Researcher: The target is a bacterial HTH LysR-type domain-containing protein: MLDFRMETFLTVCNDMNFTHAAEHLNLTQPAVSQHIKHLEKTYGTELFIRDKKKLRLTPAGEILRSALETMRNDENTLKNECRRV

The starting antibody Fv, with its heavy (H:) and light (L:) chains each numbered sequentially, is: VH: DVQLQESGPSLVKPSQTLSLTCSVTGDSVASDRWSWIRKFPGNRLEYMGYVGIAGVPYYNPSLKSRISITRDTSKNQYYLDLNSVTTEDTATYYCANSSFNYWGQGTLVTVSA VL: DIVLTQSPATLSVTPGNSVSLSCRASQSVRTWLHWYQQKSHESPRLLIKYASHSESGIPSRFRGRGRGTRFRLSINSVETEDFGMYFCQQSYNKPYTFGGGTKLEIK

Backbone model:
């Protein structure tokens, strides 16, 4: 299972909207924003920017998104293999 | 408001390359992921892949490197190239945005001798 | 790949009655399951995202529920405009996959 802030990040990536992501996660919008700020501090770079009123992923954000998607695929495969004993 | 429209030939011969264009208005091809999806006869849908930010693509492994998805940010278009087609590639091809709430109208491509 | 199995394949209903469509995933997709409607000669239309969240402009008679491997789409008081194909789709693991569809037709 990915860190809960990483799930927040991936949910924002799918909606490009902090409020909608908060609704889907049963979190407040400020909590979503805090999760993203924590990740930006961790990786030392902005993951999202505003471009003409639209939320956009930065190049670093896309790198992180792709890496986390791969890790989620791999983690899910591992969990299924373990359940088969 | 985002609009997508597919264009390209409706008939392609086996062994040739299927090439399609998606024209996008109301959003930037440079700033997000942009997808291709196809629907086979019999209502089976297959996610084909996307081109993403900085032109980095993702391809469904089922397409075995026959697929290329590229973009031209100056024209605000992105493209599908599917090599070495067979009659099994006959389908309606759709372009769609990353959240799948905007789709093109679809274009039927028939692969036939 | 995650296989999505939709049932029934065809569902005949008289307008005004309610129906429920099923989607089962071969492994958990948590809540990353979405529902689409497709009428003849049209593109897919996103109805429900994340199992239960309606897309803007979708009539409230469409309701989604479920998580994990079992999901349902309910249509309360079916209208004539609702007839067509319904697909579920998962975005939890790449490649994204679609169910085989349920055809909703007039009885």
């Amino acid at each position: 299972m990915l860190d809960f802030r990483m799930e927040t990040f991936l949910t924002v990536c799918n909606d490009m909207n902090f409020t909608h992501a908060a609704e889907h996660l049963n979190l407040t919008q400020p909590a979503v924003s805090q999760h993203i700020k924590h990740l930006e501090k961790t990786y030392g770079t902005e993951l999202f920017i505003r471009d003409k009123k639209k939320l956009r992923l930065t190049p670093a954000g896309e790198i992180l998104r792709s890496a986390l998607e791969t890790m989620r695929n791999d983690e899910n495969t591992l969990k299924n293999e373990c359940r088969r004993v | 408001d985002v609009q997508l429209q597919e264009s390209g030939p409706s008939l392609v011969k086996p062994s040739q390359t299927l090439s399609l264009t998606c024209s996008v208005t109301g959003d930037s091809v440079a700033s997000d992921r942009w997808s291709w999806i196809r629907k086979f006869p019999g209502n089976r849908l297959e996610y084909m892949g996307y081109v993403g930010i900085a032109g980095v693509p993702y391809y469904n492994p089922s397409l075995k490197s026959r697929i290329s998805i590229t973009r031209d940010t100056s024209k605000n278009q992105y493209y599908l190239d599917l090599n070495s087609v067979t009659t099994e590639d006959t389908a309606t091809y759709y372009c769609a945005n990353s959240s799948f709430n905007y789709w093109g109208q679809g274009t039927l491509v028939t692969v036939s001798a | 790949d995650i296989v999505l199995t939709q049932s029934p394949a065809t569902l005949s209903v008289t307008p005004g009655n309610s129906v429920s469509l099923s989607c089962r995933a071969s492994q958990s997709v948590r809540t990353w399951l979405h529902w689409y409607q497709q009428k003849s000669h049209e593109s897919p239309r996103l109805l429900i995202k994340y199992a239960s969240h309606s897309e803007s402009g979708i009539p409230s008679r469409f309701r989604g529920r479920g998580r994990g491997t079992r999901f349902r789409l309910s249509i309360n008081s079916v209208e004539t405009e609702d007839f067509g194909m319904y697909f579920c789709q998962q975005s939890y693991n790449k490649p994204y996959t679609f169910g085989g569809g349920t055809k909703l037709e007039i009885k």

Modeller: Every structure and binding effect here is a computer prediction, not a measurement.

Researcher: What about tyrosine in place of H:Asp32 (CDR-H1) and arginine in place of L:Tyr96 (CDR-L3)?

Modeller: That design ranks far lower, with no reliable binding pose. H:Asp32 had no stable contact and L:Tyr96 only grazed the target's Glu69, so lost contacts don't explain it.

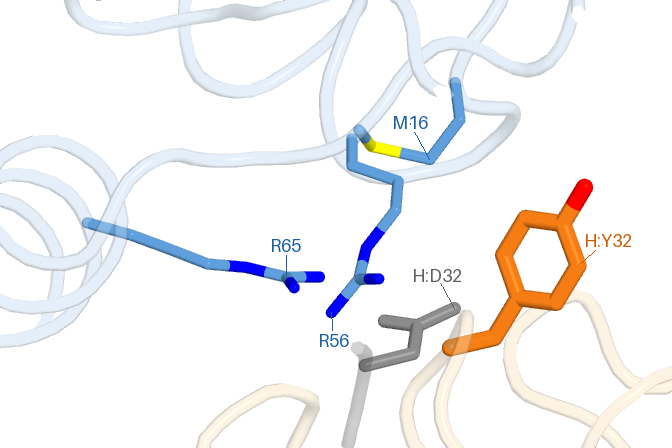
Tyrosine in place of H:Asp32 near Met16, Arg56 and Arg65, with the old side chain gray, the new orange and target residues blue. The close-ups each come from a single predicted structure, whose polar contacts are dashed; the text counts only contacts that most of the models share.

Researcher: And leucine in place of both H:Ser31 (CDR-H1) and L:Lys94 (CDR-L3)?

Modeller: It ranks about level, so the parent stays. H:Leu31 rests on Arg56 as serine did. L:Leu94 gives up the salt bridge to Glu69 but keeps the packing there and the backbone hydrogen bond to Asn73, suggesting the charge is dispensable.

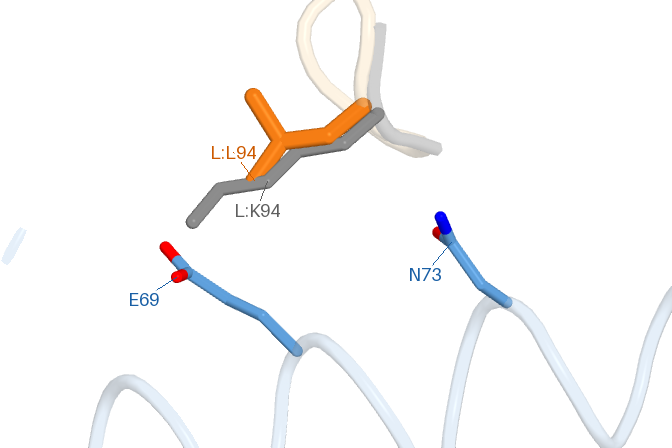
Leucine in place of L:Lys94, with Glu69 and Asn73.

Researcher: Lysine in place of H:Tyr50 (CDR-H2), with glutamine in place of L:Tyr50 (CDR-L2)?

Modeller: This ranks far lower, and its placement is uncertain. H:Tyr50 only brushed the target, whereas L:Tyr50 hydrogen-bonded to Asn14 and lay against Asn14 and His24. Losing that ring may hurt, but so may the new lysine.

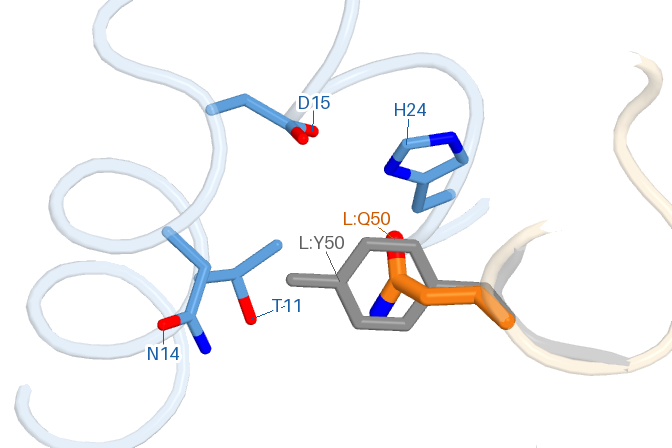
Glutamine in place of L:Tyr50, overlaid on the parent's pose, with Thr11, Asn14, Asp15 and His24.

Researcher: Serine in place of L:Arg30 (CDR-L1) and tyrosine in place of L:Asn93 (CDR-L3)?

Modeller: The design ranks higher and becomes the parent. L:Ser30 drops arginine's salt bridge to Glu7 and contact with Met1. L:Tyr93 trades hydrogen bonds to Asn73 and Asn76 for packing that extends to Arg72. Broader coverage of that helix may help, though neither substitution is isolated.

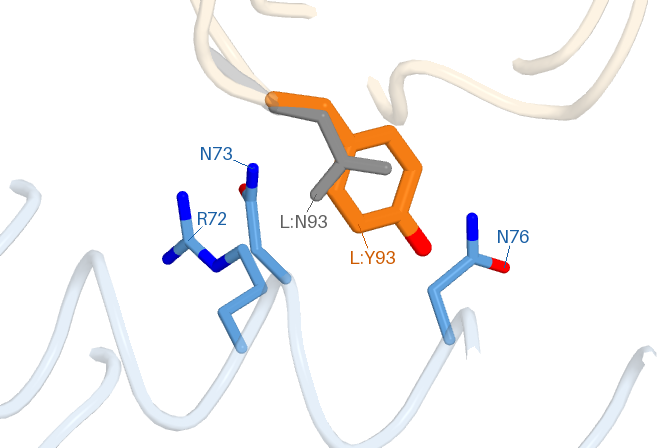
Tyrosine in place of L:Asn93, with Arg72, Asn73 and Asn76.

Researcher: Glutamine in place of H:Arg33, in CDR-H1?

Modeller: It ranks lower. Arginine formed salt bridges with Glu62 and Glu69, despite lying near the positive Arg65. Glutamine hydrogen-bonds to Glu62 and Arg65, which apparently can't replace the charge pairing.

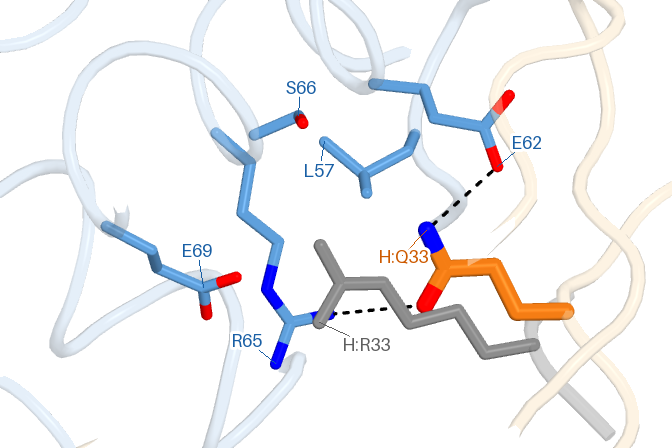
Glutamine in place of H:Arg33, with Glu62, Arg65, Ser66 and Glu69.

Researcher: What does phenylalanine in place of L:Tyr93 do?

Modeller: The ranking is essentially unchanged, and tyrosine stays. Both rings cover Arg72, Asn73 and Asn76, so the hydroxyl seems optional.

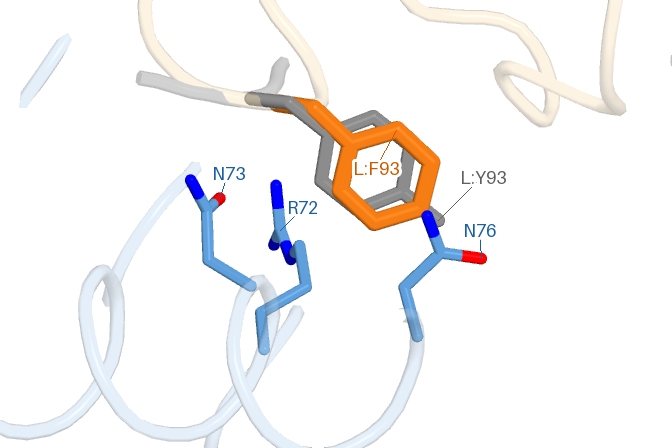
Phenylalanine in place of L:Tyr93, with Arg72, Asn73 and Asn76.

Researcher: Glutamate in place of H:Asp27 (CDR-H1), plus arginine in place of L:Trp32 (CDR-L1)?

Modeller: That ranks far lower, without a dependable pose. H:Asp27 paired with Arg56, while L:Trp32 spread over Leu10, Thr11, Asn14 and Arg72. Replacing that broad ring with a positive charge near Arg72 is the likelier cause, since glutamate preserves aspartate's charge.

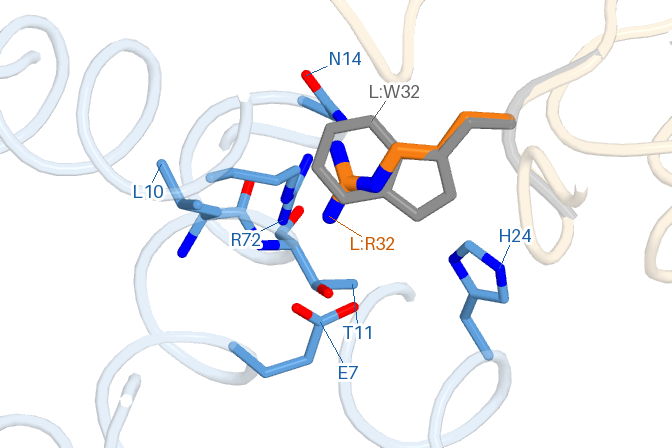
Arginine in place of L:Trp32, overlaid on the parent's pose, with Leu10, Thr11, Asn14 and Arg72.

Researcher: Asparagine in place of H:Ser98, in CDR-H3?

Modeller: It ranks higher, giving a new parent. Serine made no lasting contact, but the longer amide hydrogen-bonds to Arg65 and the backbone of Cys13. Neighbouring H:Ser99 gains a bond to the Asn14 backbone, so the loop looks better anchored.

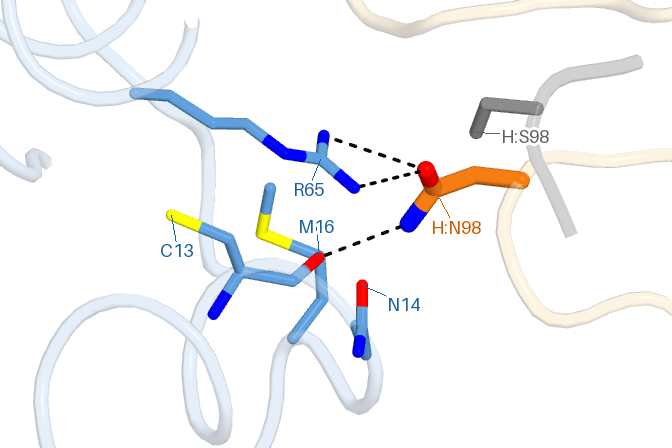
Asparagine in place of H:Ser98, with Cys13, Asn14, Met16 and Arg65.

Researcher: How about arginine in place of L:Tyr93?

Modeller: This one ranks lower. Arginine reaches Thr77 with a hydrogen bond and still touches Asn73, but leaves Arg72 and Asn76, perhaps repelled by Arg72. Adjacent L:Lys94 also loses its backbone bond to Asn73.

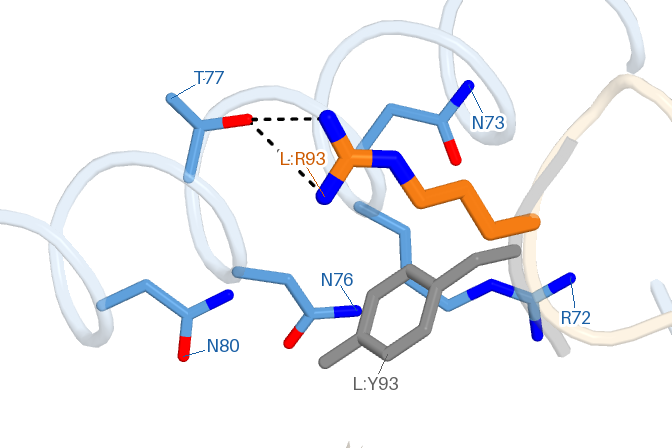
Arginine in place of L:Tyr93, with Arg72, Asn73, Asn76 and Thr77.

Researcher: Glutamine in place of H:Asp27, phenylalanine in place of L:Tyr92 (CDR-L3) and leucine in place of L:Tyr93?

Modeller: Together they rank much like the parent, which stands. H:Gln27 loses the salt bridges to Lys54 and Arg56. L:Phe92 keeps its packing and backbone bond with Arg72, and L:Leu93 covers the same residues as tyrosine, without hydrogen-bonding to Asn76. Packing at 93 apparently needn't be aromatic.

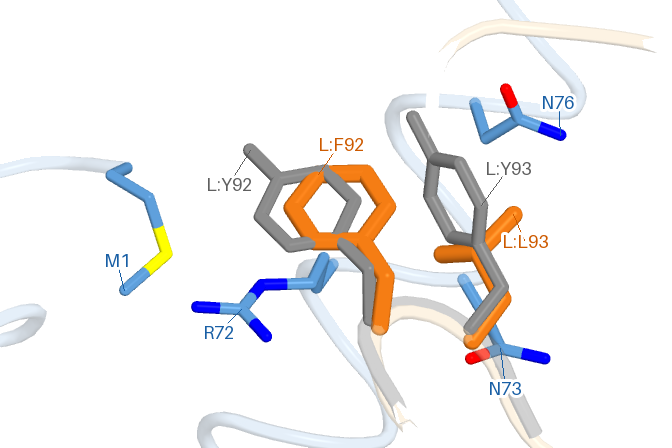
Leucine in place of L:Tyr93 and phenylalanine in place of L:Tyr92, with Arg72, Asn73 and Asn76.

Researcher: Asparagine in place of H:Ser99 (CDR-H3), lysine in place of L:His53 (CDR-L2) and tryptophan in place of L:Tyr93?

Modeller: The combination ranks lower. H:Asn99 bonds to Asp15 instead of the Asn14 backbone. L:Lys53 exchanges packing on His24 for a bond to the Glu23 backbone. L:Trp93 keeps tyrosine's packing but not its bond to Asn76. Any of them could be responsible.

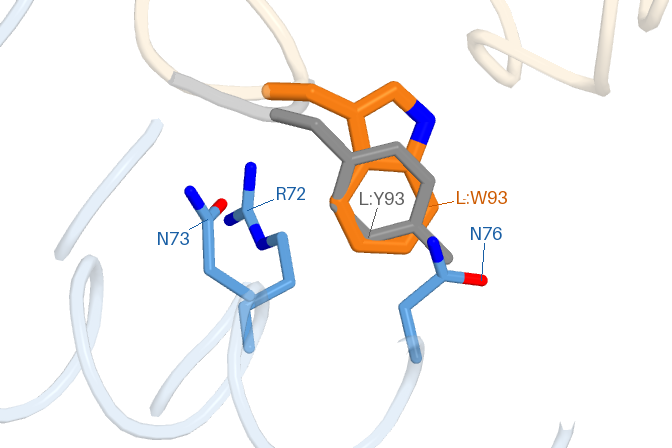
Tryptophan in place of L:Tyr93, with Arg72, Asn73 and Asn76.

Researcher: Threonine in place of H:Ser31 and leucine in place of H:Ile53 (CDR-H2)?

Modeller: It ranks about the same and isn't kept. H:Thr31 adds a hydrogen bond to Arg56, while H:Leu53 shifts from Leu57 to Pro59 and stays against Glu62. These similar side chains seem interchangeable here.

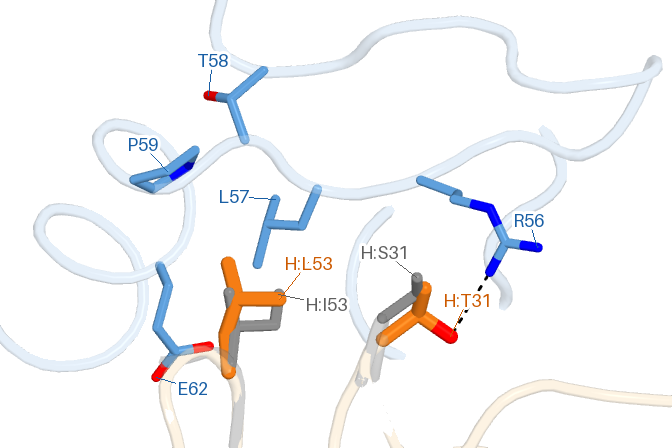
Leucine in place of H:Ile53 and threonine in place of H:Ser31, with Arg56, Leu57, Pro59 and Glu62.

Researcher: Tyrosine in place of H:Ser31, glycine in place of H:Asp32 and isoleucine in place of H:Pro57 (CDR-H2)?

Modeller: This design ranks higher and takes over as parent. H:Tyr31 still lies on Arg56 and is long enough to hydrogen-bond to Asp51. Neither H:Gly32 nor H:Ile57 makes steady contact, but they may reshape the loops, as H:Ile53 and H:Ala54 now meet Pro59. The credit can't be divided.

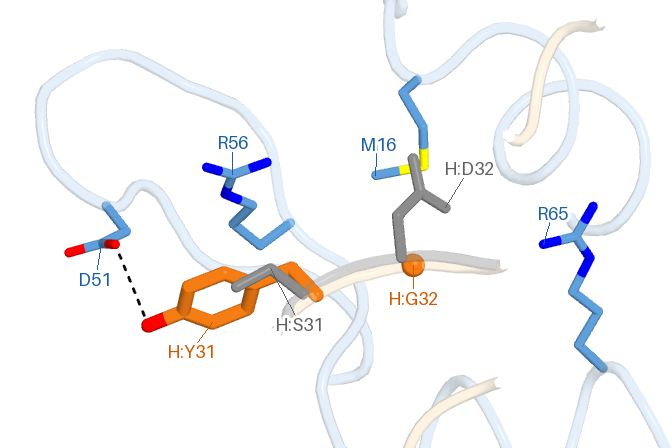
Tyrosine in place of H:Ser31 and glycine in place of H:Asp32, with Met16, Asp51, Arg56 and Arg65.

Researcher: Tryptophan in place of H:Tyr31, leucine in place of H:Ile53 and arginine in place of framework residue L:Lys49?

Modeller: The rank hardly moves, so the parent remains. H:Trp31 keeps the Asp51 bond and Arg56 packing, and also touches Ile49. H:Leu53 still meets Pro59 and Glu62, and L:Arg49 preserves the salt bridge to Asp15. Each retains its predecessor's chemistry.

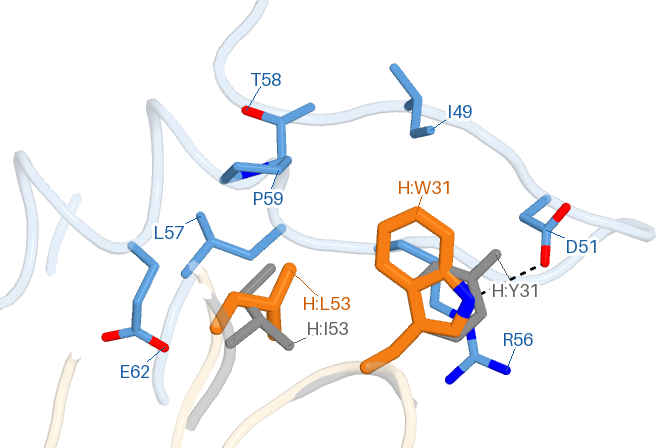
Leucine in place of H:Ile53 and tryptophan in place of H:Tyr31, with Ile49, Asp51, Arg56, Pro59 and Glu62.

Researcher: Serine in place of H:Asn98, with glutamate in place of L:Tyr93?

Modeller: It ranks lower. Serine forfeits the bonds to Arg65 and the Cys13 and Asn14 backbone, undoing an earlier gain. L:Glu93 hydrogen-bonds to Asn76 but no longer packs against it or Arg72, which may add to the cost.

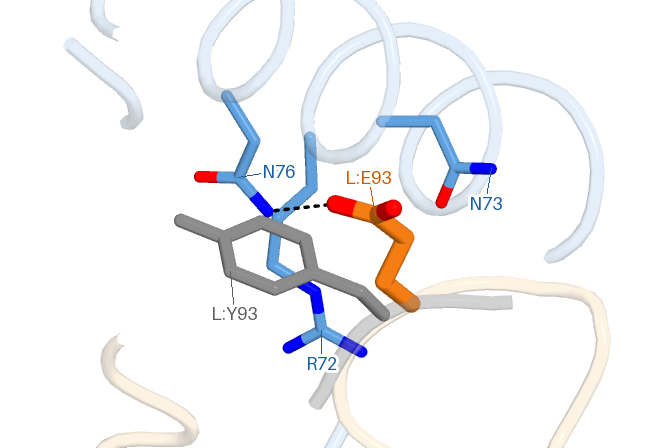
Glutamate in place of L:Tyr93, with Arg72, Asn73 and Asn76.

Researcher: Serine in place of H:Gly26 (CDR-H1) and leucine in place of H:Tyr50?

Modeller: That ranks alongside the parent and isn't adopted. H:Ser26 keeps the bond to Lys54, which uses the binder's backbone and so needs no particular side chain. H:Leu50 loses only a glancing contact with Glu69.

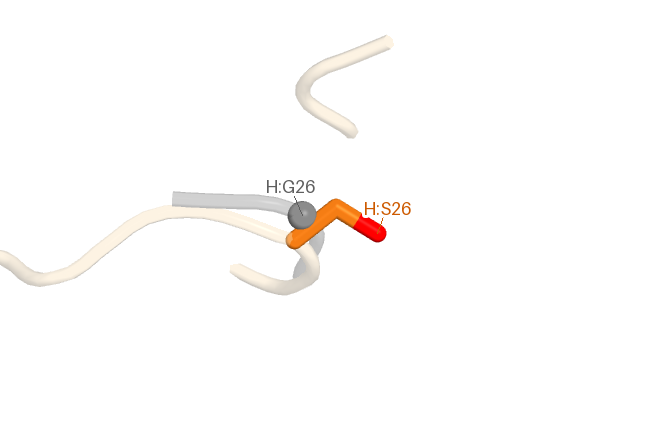
Serine in place of H:Gly26, with no target residue near enough to be shown.

Researcher: Which design is best overall?

Modeller: The one carrying H:Tyr31, H:Gly32, H:Ile57, H:Asn98, L:Ser30 and L:Tyr93. It ranks far higher than the start, with a confidently predicted interface: VH: DVQLQESGPSLVKPSQTLSLTCSVTGDSVAYGRWSWIRKFPGNRLEYMGYVGIAGVIYYNPSLKSRISITRDTSKNQYYLDLNSVTTEDTATYYCANNSFNYWGQGTLVTVSA VL: DIVLTQSPATLSVTPGNSVSLSCRASQSVSTWLHWYQQKSHESPRLLIKYASHSESGIPSRFRGRGRGTRFRLSINSVETEDFGMYFCQQSYYKPYTFGGGTKLEIK

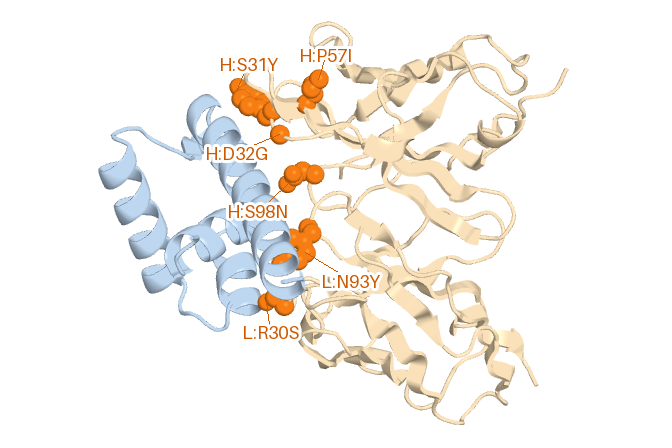
The final complex, with the target pale blue, the binder pale orange and the changed side chains as orange spheres.

Researcher: What does this target want from a binder?

Modeller: The predictions favor a positive charge at H:33 between Glu62 and Glu69, and an amide at H:98 linking Arg65 to the backbone around Cys13. Single substitutions support both. At L:93 they favor an uncharged side chain, such as tyrosine, phenylalanine or leucine, lying across Arg72, Asn73 and Asn76.

On the weaker evidence of combined substitutions, they favor a hydrogen-bonding aromatic at H:31 for Asp51 and Arg56, an aliphatic at H:53 for Pro59, and rings at L:32 and L:50 against the helix bearing Thr11 and Asn14. A positive L:49 pairs with Asp15, while the salt bridges from H:27 and L:94 appear less important.

They argue against neutralizing H:33, shortening H:98 to serine, putting a charge at L:93, especially a positive one, and probably against removing the L:32 or L:50 rings.